Designing a minibinder for ferredoxin:thioredoxin reductase

The target is ferredoxin:thioredoxin reductase from the Asgard group.

Target sequence: MKEKTAEDVSKYVKQVADKRGWILHPNDDGTLDMLVDGLKDYYNRVGYFNCPCRDSYEDMKFDRDIMCPCDYAQPDIDEFGRCYCALFLDPDFDFKVEIEMIPERRPEEKW

Starting binder: NRRERSKVNRKLMEAIQKLIFSPDKAQNEKFIEEFKEIIKEYGVEDFGFLPRMFLHLVKVKRQ

All structures and outcomes here are computed predictions, untested by experiment.

1. The first design combines Arg3Ile, Arg5His and Leu57Ala. In the starting binder, our first reference, Arg3 and Arg5 on helix 1 form salt bridges with target Glu108 and Asp55 respectively, while Leu57 on helix 3 grazes target Thr31. Once these mutations are made, the binder is predicted to grip more loosely than the reference. His5 hydrogen-bonds to Asp55, but both salt bridges disappear, suggesting that positive charge suits this acidic surface.

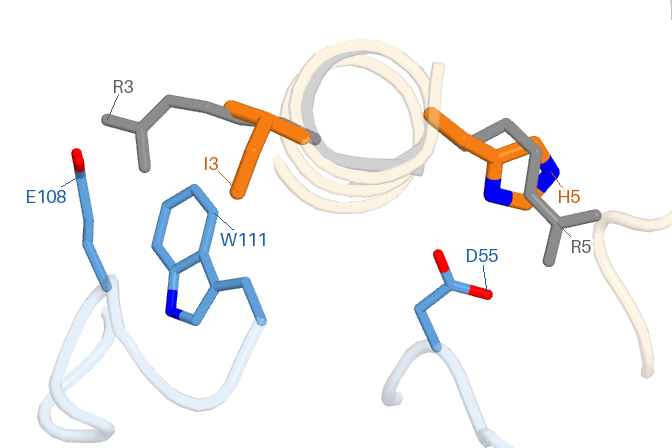
Arg5His and Arg3Ile near target Asp55, Glu108 and Trp111, with old side chains gray, new ones orange and target residues blue. In every panel, a dashed line is a polar contact in that particular model; the text follows the consensus of the predictions, so the two can differ.

2. Next come Phe21Glu, Phe49Val and His56Asn. Phe21, on helix 1, sits in a pocket of target His25, Arg82, Ala86, Phe93, Phe95 and Ile99. On helix 3, Phe49 covers target Met34, Leu35, Gly38, Pro52 and Cys53, and His56 hydrogen-bonds to the target's Asp29 backbone. Given these mutations, the design is expected to fall far short of the reference. Glu21 and Asn56 hardly reach the target, and Val49 retains only Met34 and Pro52. Stripping rings from two largely nonpolar sites probably costs much buried surface.

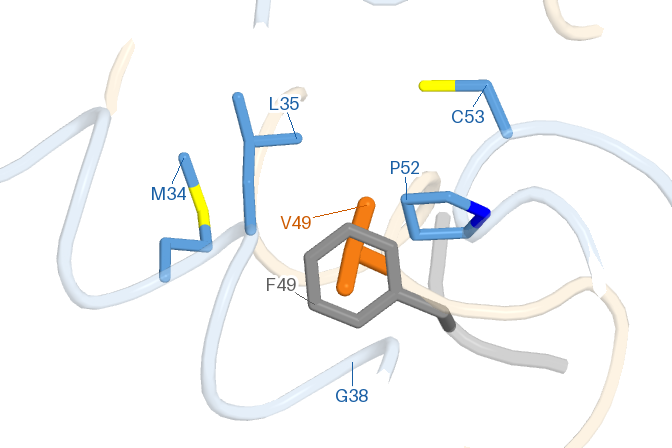
Phe49Val with target Met34, Leu35, Gly38, Pro52 and Cys53.

3. Consider Met13Phe, Phe21Leu and Arg52Gln. Met13 on helix 1 lies against target Cys53 and Tyr84, Phe21 fills its pocket, and Arg52 on helix 3 pairs with target Asp37 and Asp41. Predicted binding drops sharply. Phe13 adds target Cys85, but Gln52 forms no salt bridges and Leu21 keeps only target Ile99. Leucine is hydrophobic, yet apparently a poor substitute for a broad ring.

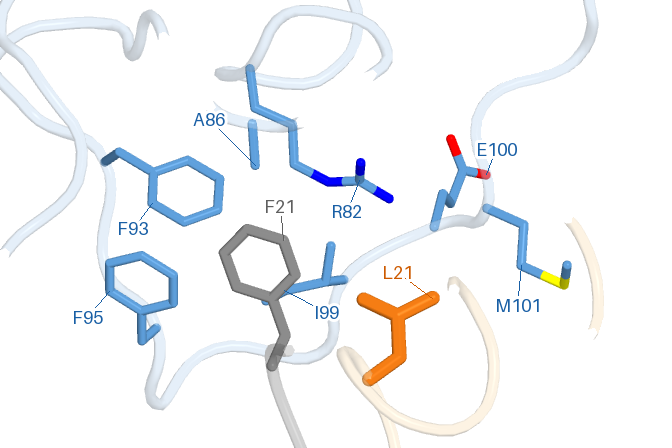
Phe21Leu with target Arg82, Ala86, Phe93, Phe95 and Ile99.

4. This design carries Arg2Met, Met53Ala and Leu57Val. Arg2, at the start of helix 1, forms a salt bridge with target Asp55 and hydrogen bonds with target Tyr57 and the Ser56 and Trp111 backbones. Met53 on helix 3 touches target Met34 and Leu35; Leu57 is peripheral. According to the structural model, the mutations decrease binding. Met2 rests on Ser56 and Tyr57 without polar bonds, and Ala53 loses Leu35. Either loss could contribute.

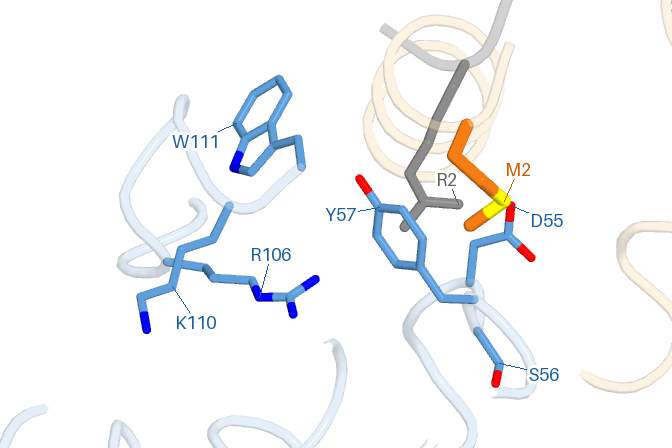
Arg2Met with target Asp55, Ser56, Tyr57 and Trp111.

5. Now take Arg2Trp, Arg5Asn and Asn9Asp. Both arginines pair with target Asp55, and Asn9, further along helix 1, hydrogen-bonds to the target's Cys53 backbone. With these mutations, the modelled grip is looser than the reference's. Trp2 still bonds to the target's Trp111 backbone, but Asn5 disengages and Asp9 puts negative charge beside Asp55. Trading attraction for repulsion is the likely problem.

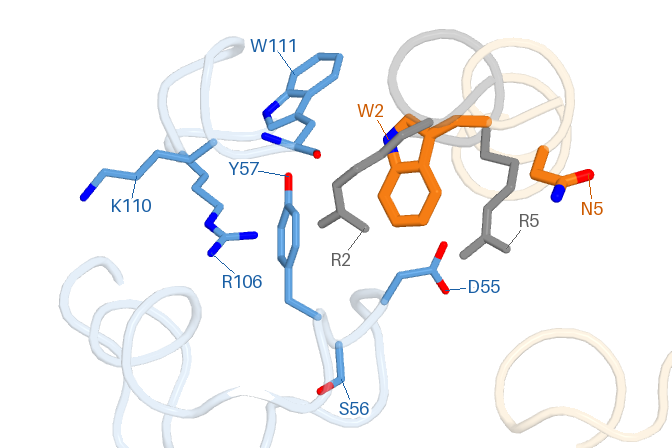
Arg2Trp and Arg5Asn with target Asp55, Ser56, Tyr57 and Trp111.

6. The mutations are Phe21Ile, Leu50Val and Val60Ile. Phe21 occupies the pocket, while on helix 3 Leu50 touches target Cys53 and Val60 touches target Asp29. The design is expected to fall short of the reference. Val50 and Ile60 preserve those contacts, but Ile21 reaches only target Arg82, Phe95 and Ile99. Incomplete filling of the pocket again seems responsible.

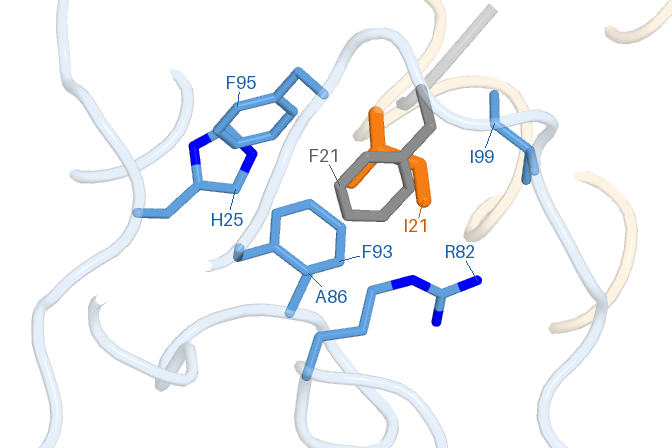
Phe21Ile with target His25, Arg82, Ala86, Phe93, Phe95 and Ile99.

7. Here we have Arg2Glu, Leu50Tyr and Arg52Glu. Both arginines bind target aspartates, and Leu50 meets target Cys53. Binding falls steeply, per the model. The binder settles in a different position, with both glutamates almost out of contact and Tyr50 against target Asp41, Tyr42 and Arg45. Reversed charges facing acidic patches plausibly disfavor the original arrangement, though the bulkier tyrosine may contribute.

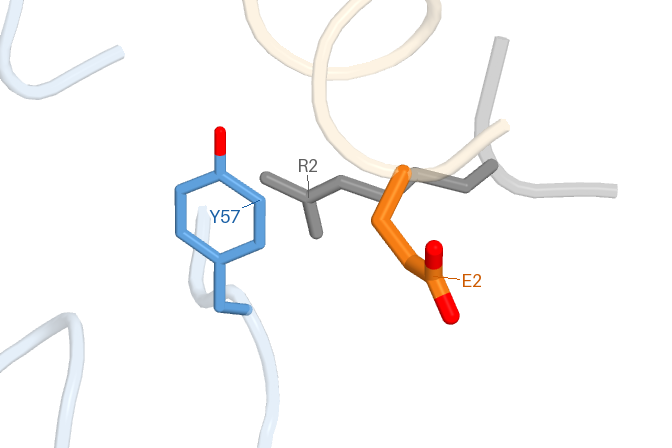
Arg2Glu near target Tyr57, with the old binder laid onto the new pose.

8. Phe49Ile, Leu50Ile and Met53Lys all alter helix 3, where the original residues cover the patch around target Met34, Leu35 and Cys53. According to the model, they greatly decrease binding. No reliable placement of the binder emerges, so there are no new contacts to interpret. Losing a ring and bringing charge to a nonpolar patch are both possible causes.

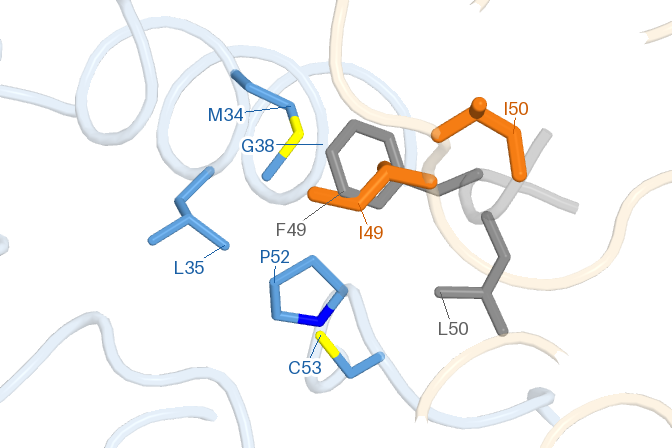
Phe49Ile and Leu50Ile with target Met34, Leu35, Gly38, Pro52 and Cys53.

9. Next are Ser6Thr, Phe21Trp and Arg52Phe. Ser6 on helix 1 touches target Trp111, Phe21 sits in the pocket, and Arg52 pairs with target Asp37 and Asp41. Once these mutations are made, the binder should grip about as tightly as the reference in the prediction, and the reference stays. Thr6 keeps its contact, Trp21 fills the pocket and adds target Leu89, and Phe52 disengages. The pocket evidently accepts a larger ring. Arg52's salt bridges are either dispensable or compensated.

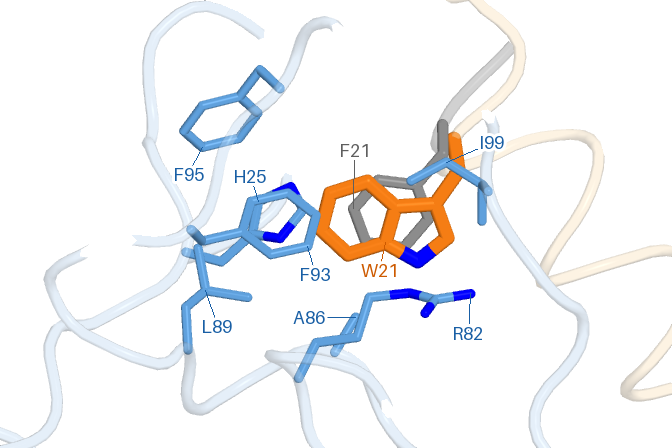
Phe21Trp with target His25, Arg82, Ala86, Leu89, Phe93, Phe95 and Ile99.

10. Consider Asn9Met, Phe35Tyr and Phe47Gly. Asn9 bonds to the target's Cys53 backbone, while Phe35 on helix 2 and Phe47 in a loop have no lasting target contacts. Given these mutations, the design is expected to surpass the reference, and it becomes the new reference. Met9 exchanges the hydrogen bond for packing against target Arg54 and Asp55, which a long, uncharged side chain may suit. Tyr35 and Gly47 remain off the interface but could affect the fold, so the credit cannot be assigned.

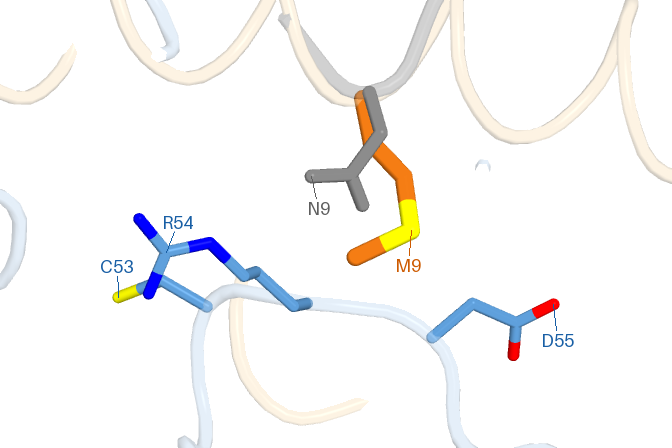
Asn9Met with target Cys53, Arg54 and Asp55.

11. On that background come Gln27Lys, Ile39Lys and Met53Leu. Gln27 and Ile39, on helix 2, make no persistent target contact; Met53 touches target Met34 and Leu35. Predicted binding rises, and all three mutations are carried into the new reference. Leu53 keeps only Met34, Lys27 brushes target Glu98, and Lys39 stays clear. Elsewhere, binder Pro23 gains target Lys96 and Glu98, and binder His56 hydrogen-bonds to target Thr31. Better seating or added positive charge may help, but neither is isolated.

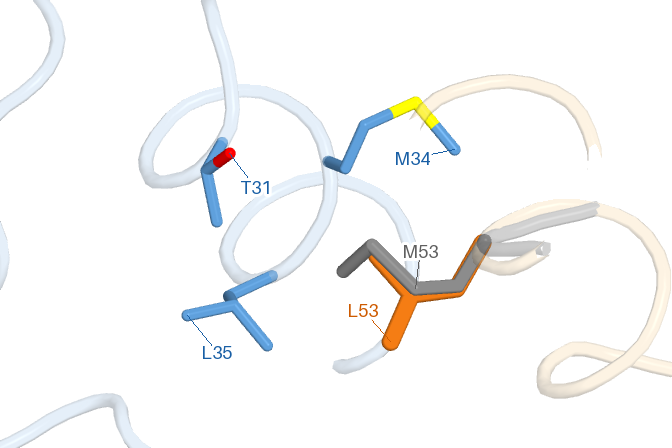
Met53Leu with target Thr31, Met34 and Leu35.

12. This design has Arg5Lys, Phe21Tyr and Phe49Tyr. Arg5 pairs with target Asp55, Phe21's pocket now includes target Leu89, and Phe49 covers its patch. According to the model, the mutations decrease binding greatly. Lys5 keeps the salt bridge and Tyr21 loses only Leu89. Tyr49 bonds to the target's Met34 backbone but loses target Leu35 and Cys53. The hydroxyls may be awkward to bury, although these modest shifts hardly explain so large a drop.

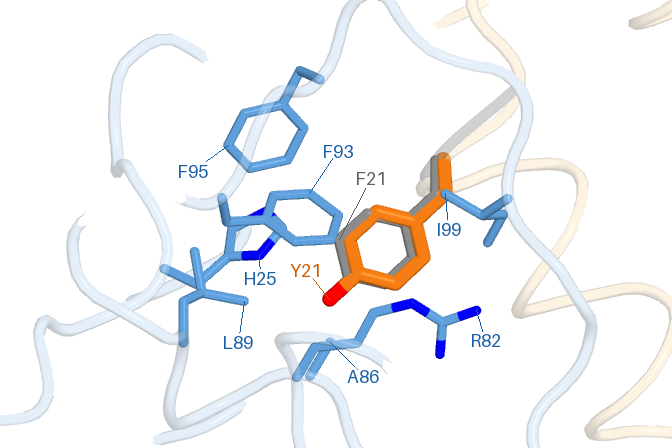
Phe21Tyr with target His25, Arg82, Ala86, Leu89, Phe93, Phe95 and Ile99.

13. Now take Pro23Ile, Phe49Gly and Leu50Phe. Pro23, in the loop after helix 1, lies against target Lys96, Val97 and Glu98; Phe49 and Leu50 meet the target around Cys53. With these mutations, the predicted grip is far looser than the reference's. Phe50 keeps Cys53, but Ile23 and Gly49 only skim the surface. A neighboring ring apparently cannot replace Phe49.

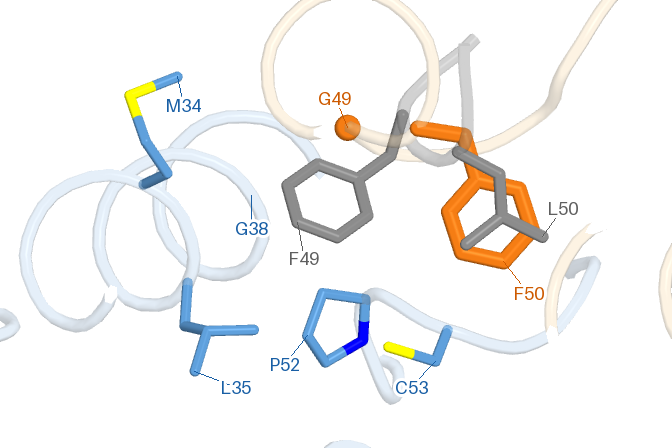
Phe49Gly and Leu50Phe with target Met34, Leu35, Gly38, Pro52 and Cys53.

14. The mutations are Lys7Leu, Asn28Ala and Asp46Pro. Lys7 on helix 1 touches target Trp111, while Asn28 on helix 2 and Asp46 in a loop are off the interface. The design is expected to roughly equal the reference, which is retained. Leu7 keeps Trp111 and the other two stay clear, suggesting that this contact needs carbon surface more than charge.

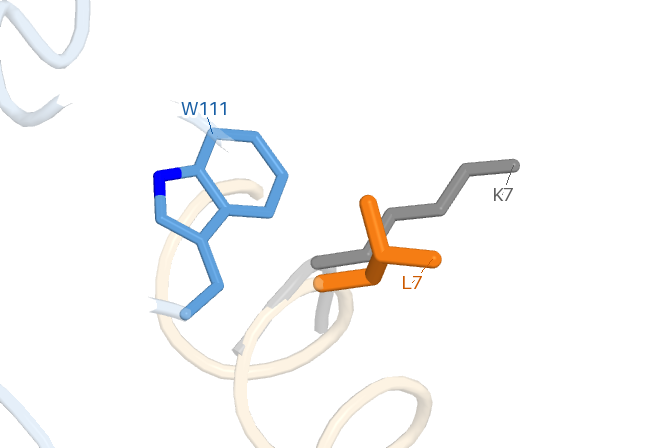
Lys7Leu with target Trp111.

15. Next come Met9His, Met13Tyr and Leu53Phe. Met9 touches target Arg54 and Asp55, Met13 target Cys53 and Tyr84, and Leu53 target Met34. Binding drops, per the model. Each ring extends its contacts, and Tyr13 bonds to the target's Tyr84 backbone, yet binder Phe49 and Leu50 both lose target Cys53. The added bulk may displace existing packing.

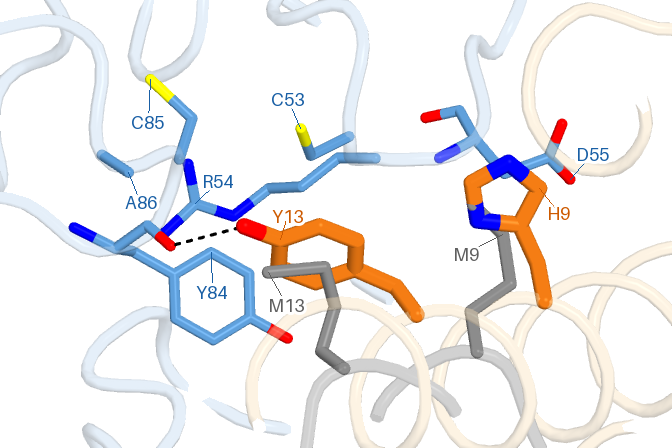
Met13Tyr and Met9His with target Cys53, Arg54, Asp55, Tyr84 and Cys85.

16. Consider Phe21Leu, Phe49Tyr and Arg52Met. The phenylalanines occupy their usual sites, and Arg52 pairs with target Asp41. According to the model, the mutations sharply decrease binding. Met52 loses the salt bridge, Leu21 loses target His25, Leu89 and Phe95, and Tyr49 again loses target Leu35 and Cys53. Since design 9 tolerates losing Arg52, the ring positions are the likelier cause.

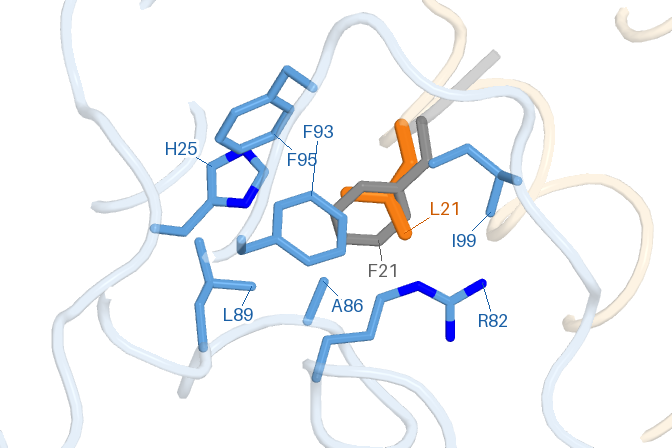
Phe21Leu with target His25, Arg82, Ala86, Leu89, Phe93, Phe95 and Ile99.

The best overall is design 11, predicted to bind far better than the start. It carries Asn9Met, Gln27Lys, Phe35Tyr, Ile39Lys, Phe47Gly and Met53Leu.

Final binder: NRRERSKVMRKLMEAIQKLIFSPDKAKNEKFIEEYKEIKKEYGVEDGGFLPRLFLHLVKVKRQ

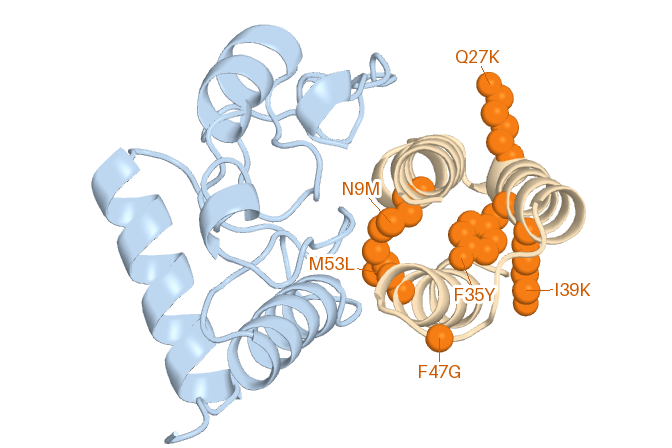
The final complex, with the target pale blue, the binder pale orange and side chains that differ from the start as orange spheres.

What does this target want? Because mutations always come in groups, the lessons are inferences. The predictions favor two aromatic anchors on the binder: phenylalanine or tryptophan at position 21, in the pocket around target Phe93, Phe95 and Ile99, and phenylalanine at 49, between target Met34 and Cys53. Every design replacing Phe49, even with tyrosine, fares far worse.

They also favor arginine at binder position 2 and positive charge at 5, facing target Asp55, with flexible, medium-sized nonpolar residues at 9, 13 and 53. The best design keeps Pro23 and His56 at the edges, while positions 6, 7 and 52 appear more forgiving. The predictions argue against smaller side chains at the anchors, negative charge near target Asp55 or Asp41, lysine at binder position 53, and crowding the surface around target Cys53 with extra rings.